Remodelling a helical minibinder against an SMI1/KNR4 family protein

The surface that the binder covers on this SMI1/KNR4 family protein runs from an exposed helix, across several strands, to a cluster of loops. It mixes aromatic and aliphatic side chains with acidic and basic ones. The binder lays two helices over it, joined by a short loop, in a chain of 70 residues. All structures and binding outcomes described here are computed, and none has been measured.

The target sequence is: MNAGLERLVSLLEVNEPLAPRPATDWSQVEARLGHSLPSDYQALVGELGGGRLDGYLWLLEPDCPNRHYDLVTTDKDQTQILAELWEAGEERPIELVNSGAQVFPWAVTDNGECLYWFARPNVSADDWTIAVNEARGSEWEFFPAGCVEFLDGILSRTLESEILWSRFPTEPHEFRRSATFL

The starting binder sequence is: KKLNYTLEELIEEFKEKKKDFIEYVEAFKERLKKGSSKSAIFLQLENIIERFIVFLKDYLKKVKELLEAQ

Predicted structure:
Amino acid sequence: MNAGLERLVSLLEVNEPLAPRPATDWSQVEARLGHSLPSDYQALVGELGGGRLDGYLWLLEPDCPNRHYDLVTTDKDQTQILAELWEAGEERPIELVNSGAQVFPWAVTDNGECLYWFARPNVSADDWTIAVNEARGSEWEFFPAGCVEFLDGILSRTLESEILWSRFPTEPHEFRRSATFL
Amino acid sequence: KKLNYTLEELIEEFKEKKKDFIEYVEAFKERLKKGSSKSAIFLQLENIIERFIVFLKDYLKKVKELLEAQ
């Protein structure tokens, strides 16, 4: 387990026993998505599964029983949502226009914010960075980090987001798998 | 029985989530007035409503636990 992931997991209080999870077939997930997935995300979901962080931020996972927290469904839905919003005249961030990058979602929040990989063309998925979108309007933030480094920075308060909820993160840090909410 | 929350904390949590949900819906209303995509905004709204339902189910569980601890 890489050191960033180990630190992130050590910050979390897991209040319910984590049941063993079947290994994820990541190449099959990538085939369904039509794009690759960063290895730090694969390791994060492999360790924790998908779930709710600090009562607010939801880590998406493949094959989630609730479609609103499912990685593949959200990827399809957010691609369509953004295309329709931009076609209707909502503003694109200049960073997307200038780079030709795509965005692929990996987390969502209770307040409707979406966290994406900022996937520049011809860049390995392991080098993709993070974008956060307000979703209530046209505000975007960009961070020079992968998803594990981003979450570690946010939870340890060495990174700050102006878009994410001002009360996030909360302490003690809590992670609950999505299945506990069925 | 020891719980991770008090009645006052539980009430405050609900007030905050309600306020956030209302603000989100009001923002969507303004975007519709400006002529944005109805279908995209309604998909966003469905997602937020479903997430609020998840919150409410968990909130009800906490209320029941608090009552049982008396």
């Amino acid at each position: 387990m890489n050191a960033g992931l180990e630190r992130l997991v050590s910050l979390l209080e897991v209040n319910e026993p984590l049941a063993p999870r079947p290994a994820t077939d990541w190449s099959q997930v990538e085939a369904r998505l039509g794009h690759s997935l960063p290895s730090d995300y694969q390791a994060l979901v492999g360790e924790l599964g998908g779930g709710r962080l600090d009562g607010y931020l939801w880590l998406l996972e493949p094959d989630c029983p609730n479609r609103h927290y499912d990685l593949v469904t959200t990827d399809k839905d957010q691609t369509q949502i953004l295309a329709e919003l931009w076609e209707a005249g909502e503003e694109r961030p200049i960073e997307l226009v200038n780079s030709g990058a795509q965005v692929f979602p990996w987390a969502v929040t209770d307040n409707g914010e979406c966290l994406y990989w900022f996937a520049r063309p011809n860049v390995s998925a392991d080098d993709w960075t993070i974008a956060v979108n307000e979703a209530r309007g046209s505000e975007w933030e960009f961070f020079p980090a992968g998803c594990v480094e981003f979450l570690d920075g946010i939870l340890s308060r060495t990174l700050e987001s102006e878009i994410l909820w001002s009360r996030f993160p909360t302490e003690p840090h809590e992670f609950r798998r999505s299945a506990t909410f069925l | 029985k020891k719980l991770n929350y008090t009645l006052e904390e539980l009430i405050e949590e609900f007030k905050e989530k309600k306020k956030d949900f209302i603000e989100y819906v009001e923002a969507f209303k303004e975007r519709l007035k400006k002529g944005s995509s109805k279908s995209a905004i309604f998909l966003q709204l469905e997602n937020i409503i479903e997430r609020f339902i998840v919150f409410l189910k968990d909130y009800l569980k906490k209320v029941k636990e608090l009552l049982e601890a008396q």

Each variant adds mutations to the baseline, the best binder so far, and is compared with it.

The first variant combines E46D and D58G in the second helix. Binder E46 rests against target H68, while binder D58 forms salt bridges with target R52 and R176 and touches F181. The pair probably impairs binding. The shorter aspartate hardly reaches the histidine, and glycine makes no lasting contact. Losing the salt bridges is a likely cause, although glycine may also destabilize the helix.

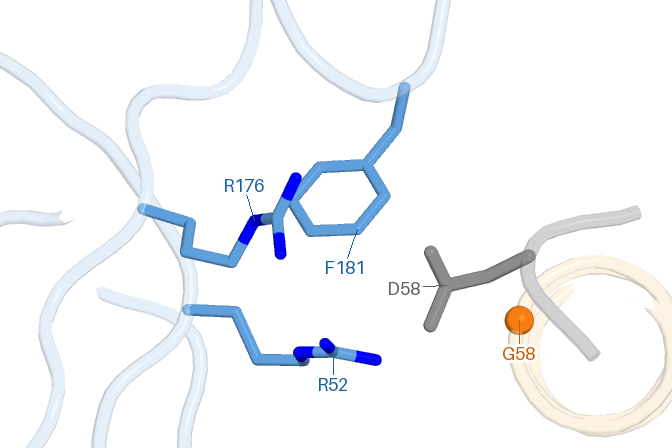
D58G is shown with the old side chain in gray, the new residue in orange, and target R52, R176 and F181 in blue. Dashes in these pictures mark polar contacts in a single prediction; the description keeps to bonds found in a majority of the models.

The next variant carries Y24K and E50I. Binder Y24, in the first helix, lies against target N111, G112 and R136 and hydrogen bonds to the G112 backbone; binder E50 touches target H68. In the computational screen, these mutations are predicted to weaken binding. Isoleucine keeps the histidine contact. Lysine gains a salt bridge to target E113, but loses G112 and brings a positive charge near R136, which may outweigh that gain.

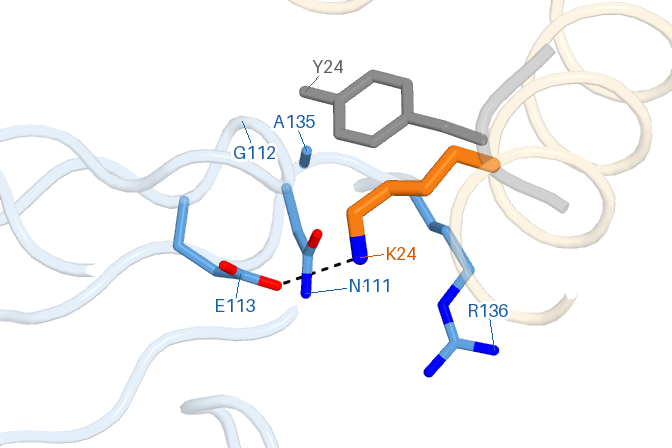
Y24K is shown with target N111, G112, E113 and R136.

Y24H, I41W and D58F replace the same tyrosine, an isoleucine that grazes target L85 and E90, and the salt-bridging aspartate. With these mutations, the complex is predicted to form far less readily. Histidine stays against the target loops, tryptophan finds no stable partner, and phenylalanine meets target R176 and F181 without pairing any charge. Binder S36 also loses its hydrogen bond to target E90. The missing salt bridges are again suspect, though their share cannot be separated.

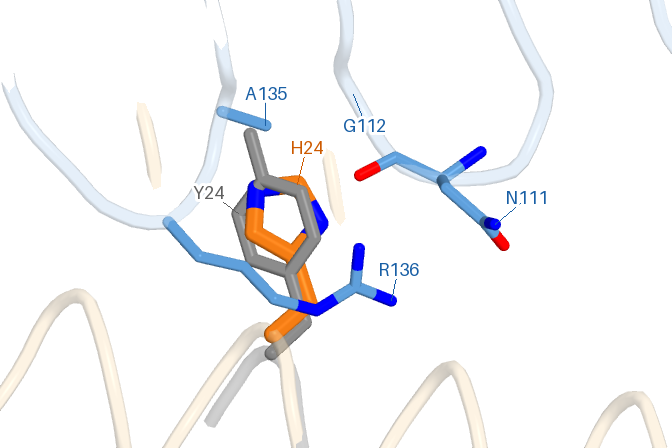
Y24H is shown with target N111, G112, A135 and R136.

E16N, K18G and D20H all fall in the first helix. Binder E16 pairs with target R167, binder K18 has no regular partner, and binder D20 touches target N111. The prediction is neither gain nor loss. Asparagine and histidine both reach target W165, the latter with a hydrogen bond, perhaps making up for the lost salt bridge.

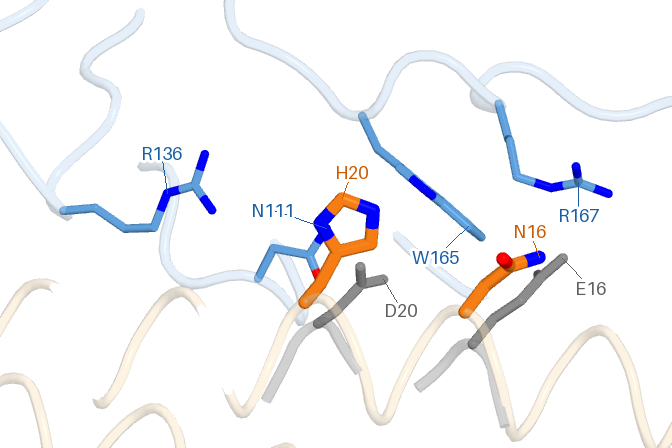
D20H and E16N are shown with target N111, R136, W165 and R167.

D20W and F55I replace the aspartate beside target N111 and a second-helix phenylalanine with no persistent target contact. This variant is expected to bind more strongly than the starting design, and both mutations enter the baseline. Tryptophan spreads across target Y56, D110, N111 and W165, and its backbone hydrogen bonds to R136. Isoleucine also reaches target D110. Burial of a broad, partly aromatic patch under the indole ring plausibly explains the gain, but neither mutation is tested alone.

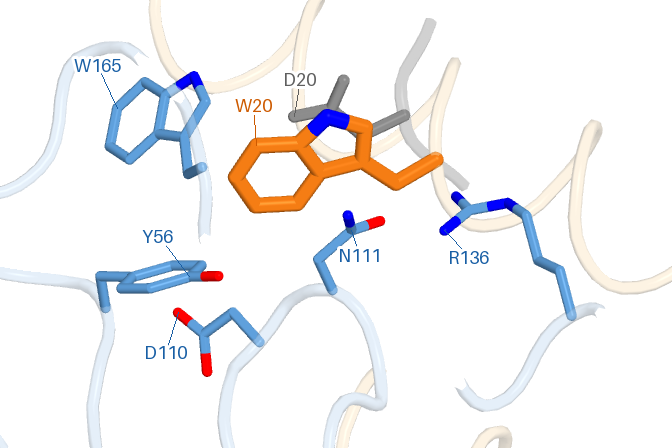
D20W is shown with target Y56, D110, N111, R136 and W165.

W20M and E50R then alter that tryptophan and the glutamate beside target H68. Together they probably make no difference to binding. Methionine covers the same patch without the backbone hydrogen bond, and arginine still touches the histidine. This suggests that nonpolar coverage at binder position 20 matters more than the indole itself.

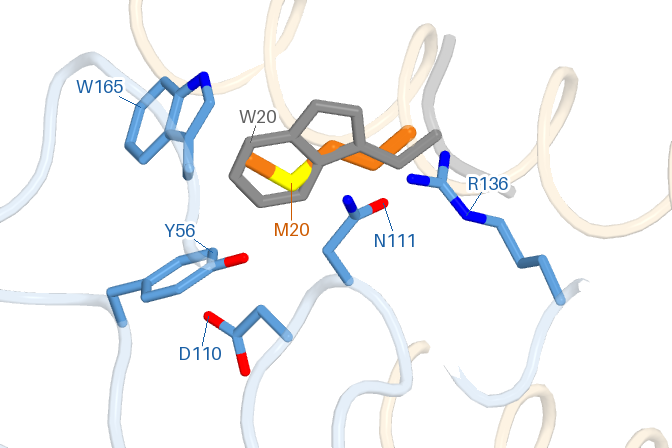
W20M is shown with target Y56, D110, N111, R136 and W165.

Another variant brings together F28Y, S37Q and V54I. Binder F28 grazes target A135, binder S37 hydrogen bonds from the connecting loop to target E84, and binder V54 sits against target W58, Y69 and F181. The screen predicts weaker binding. Tyrosine makes only glancing contacts, isoleucine loses target Y69, and glutamine lets go of target E84. Binder S36 also parts from target E90, so a loosened loop may be responsible.

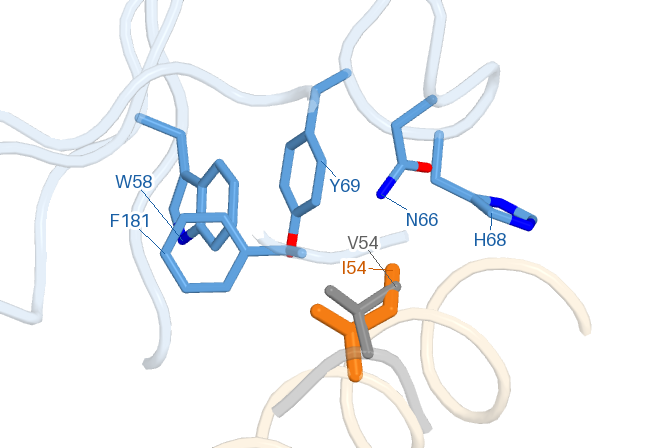
V54I is shown with target W58, N66, H68, Y69 and F181.

F28Y is next combined with E16S and A40L. In the baseline, binder E16 bonds to target W165 and R167, while binder A40 fits against target I81 and L85 with its backbone hydrogen bonded to E84. The modelled complex forms less readily after these mutations. Serine keeps a hydrogen bond but not the salt bridge, and tyrosine remains peripheral. Leucine lies against target Q80 and E84 instead, and binder W20 loses part of its patch. Extra bulk at position 40 may shift the whole binder.

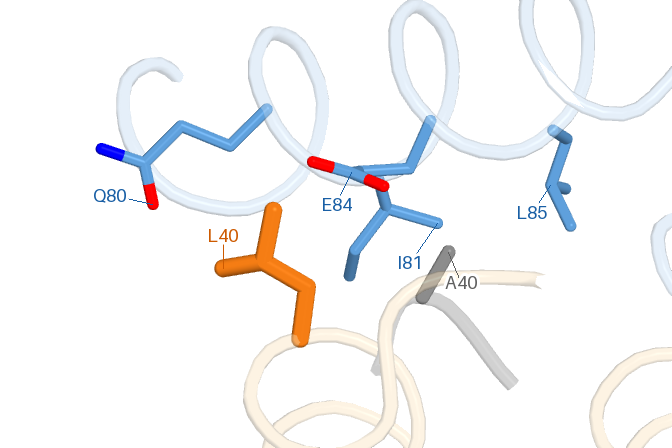
A40L is shown with target Q80, I81, E84 and L85.

K17P, A40Y and N47A change that same alanine and two polar residues. Binder K17 pairs with target D110 and bonds to the backbone of target G55, and binder N47 hydrogen bonds to target D77. The variant is dropped, with far worse predicted binding. Tyrosine retains the contacts of the alanine it replaces, but the bonds from positions 17 and 47 vanish, as does that from binder S36. Proline, which also interrupts helical hydrogen bonding, is a plausible contributor.

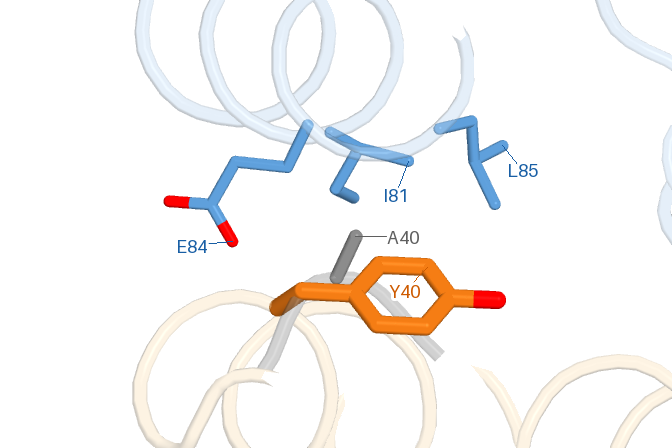
A40Y is shown with target I81, E84 and L85.

E23W, S36G and E50M replace, respectively, a salt-bridge partner of target R136, the serine bonded to target E90, and the glutamate against target H68. The variant is expected to show weaker binding than the baseline. Tryptophan and methionine stay against the same residues, though the salt bridge is gone, while glycine only brushes target A88. The loss of the serine's hydrogen bond, with added loop flexibility, offers a reasonable explanation.

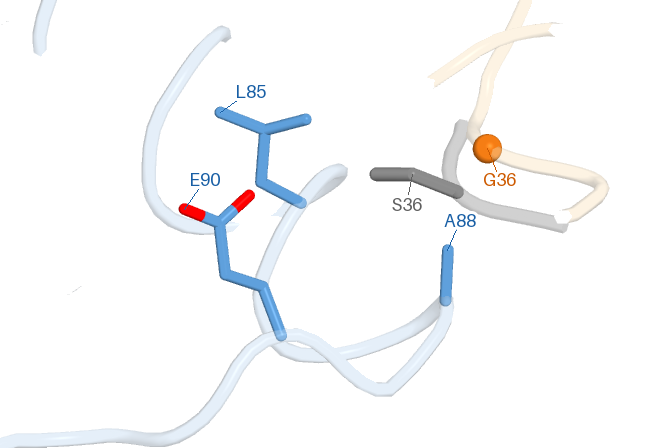
S36G is shown with target L85, A88 and E90.

W20T, F28V and V54W change the tryptophan over the patch at target W165, the phenylalanine near target A135, and the valine among target W58, Y69 and F181. They are predicted to impair binding severely. Threonine holds only target N111, and the new valine has no settled contact. The new tryptophan loses target W58 and extends to target N66 and L182. One site is probably underfilled and the other overfilled.

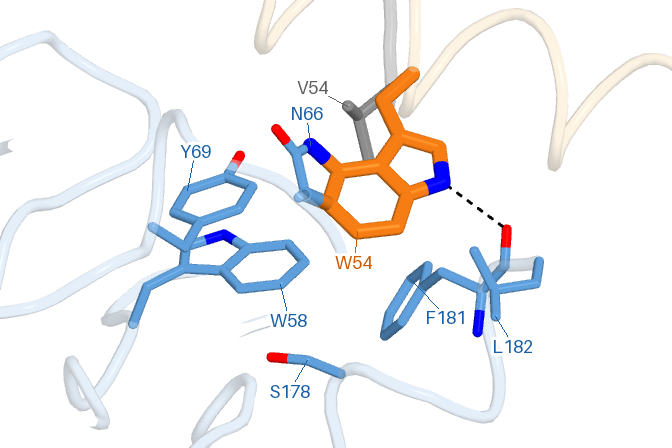
V54W is shown with target W58, N66, Y69, F181 and L182.

W20F, L43R and Q44L alter the same tryptophan and two second-helix residues. Both of these touch target I81, and binder L43 also meets target D77. The screen predicts unchanged binding. Phenylalanine contacts target N111, R136 and W165, leucine stays on target I81, and arginine adds a salt bridge to target D77. The changes may each be tolerated, or small gains and losses may cancel.

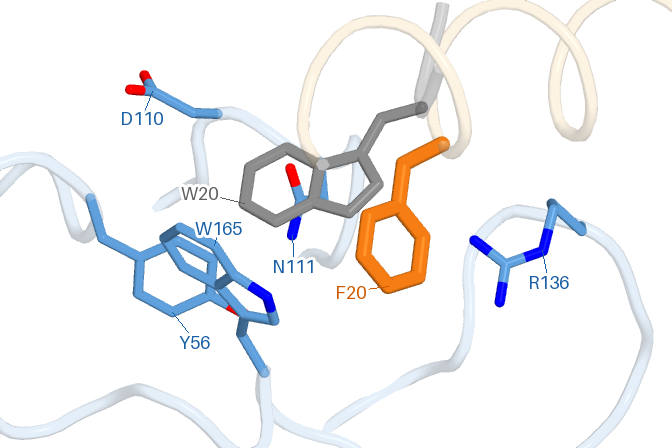
W20F is shown with target Y56, D110, N111, R136 and W165.

A related variant combines W20F and Q44L with L43K, starting from the same baseline contacts. The complex is predicted to form as readily as before. Phenylalanine and leucine sit as in the preceding variant, but lysine touches only target I81. Since the outcome is similar with either basic residue, the arginine's salt bridge appears to add little.

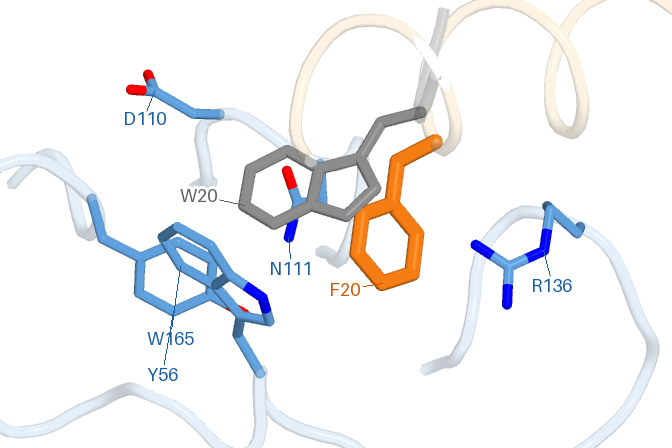
W20F is drawn among target Y56, D110, N111, R136 and W165.

E23D shortens the glutamate paired with target R136, and E68A removes one near the binder's C terminus that has no regular target contact. Predicted binding shows no gain and no loss. Aspartate scarcely reaches the arginine and alanine remains out of contact, suggesting that this salt bridge is dispensable.

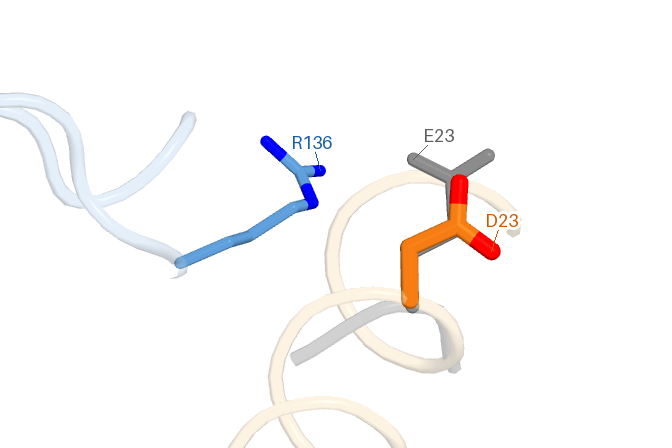
E23D is shown with target R136.

E23D recurs with K57N and L67K, which replace second-helix residues lacking steady partners on the target. Binding is expected to be on par with the baseline. The salt bridge to target R136 is again lost, and neither asparagine nor lysine engages the target, which probably explains why they are tolerated.

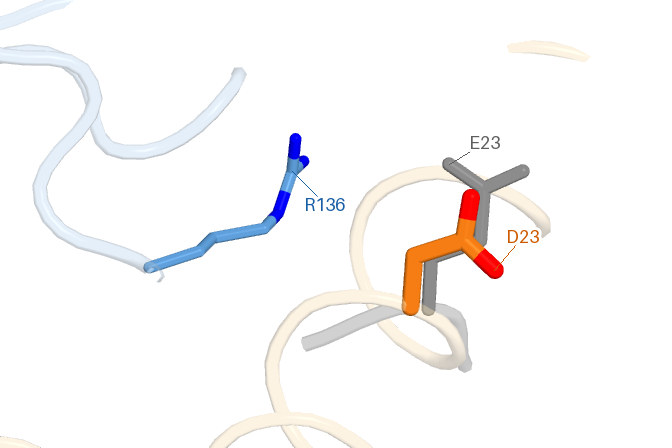
E23D is drawn beside target R136.

F28L, Q44M and N47I replace the phenylalanine grazing target A135, the glutamine on target I81, and the asparagine bonded to target D77. The combination is predicted to improve binding, and all three mutations are kept. Leucine makes no lasting contact, methionine spans target I81 and L85, and isoleucine rests against target D77 without a hydrogen bond. Binder Y24 and R31 give up some contacts with the target loops. A more hydrophobic face against the target helix is the likely benefit, though no single mutation can be credited.

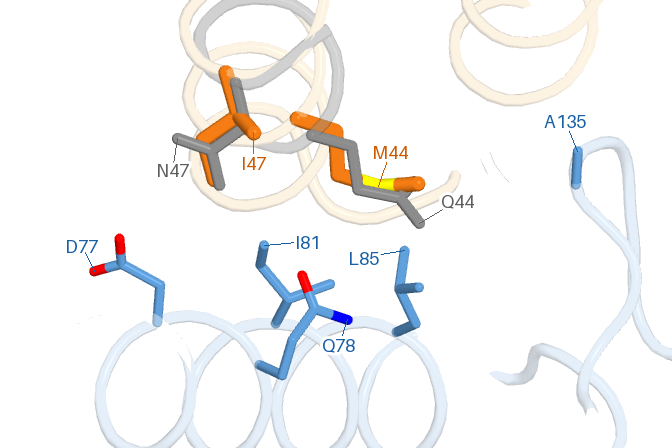
Q44M and N47I are shown with target D77, Q78, I81 and L85.

The best design overall thus carries D20W, F28L, Q44M, N47I and F55I. It is predicted to bind better than the starting design, and its interface is modelled with confidence.

Its sequence is: KKLNYTLEELIEEFKEKKKWFIEYVEALKERLKKGSSKSAIFLMLEIIIERFIVILKDYLKKVKELLEAQ

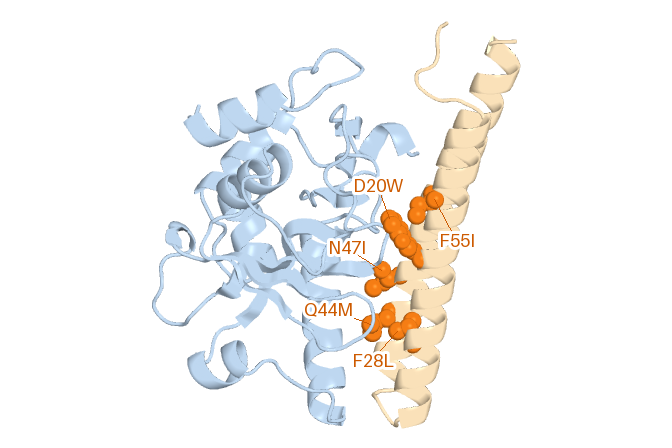
The final complex is shown with the target in pale blue, the binder in pale orange, and side chains that differ from the start as orange spheres.

The predictions favor nonpolar coverage of two target regions, with the caveat that every variant changes several residues. Over target Y56, D110, N111 and W165, they favor a large hydrophobic side chain at binder position 20, accompanied by isoleucine at 55; variants with tryptophan, methionine or phenylalanine at 20 fare alike. Against the target helix bearing D77, I81 and L85, they favor binder M44 and I47 beside a small A40.

They also favor keeping the binder's polar anchors: K17 against target D110, the loop serines S36 and S37 against target E90 and E84, and D58 between target R52 and R176. Binder Y24 is best left on the target loops, and binder V54 in its aromatic cluster. Binder positions 23, 43, 57, 67 and 68 appear more forgiving. The changes to avoid, on this evidence, are enlarging binder positions 40 or 54, placing a small polar residue at 20, putting proline into the first helix, and removing the loop's hydrogen bonds or the negative charge at 58.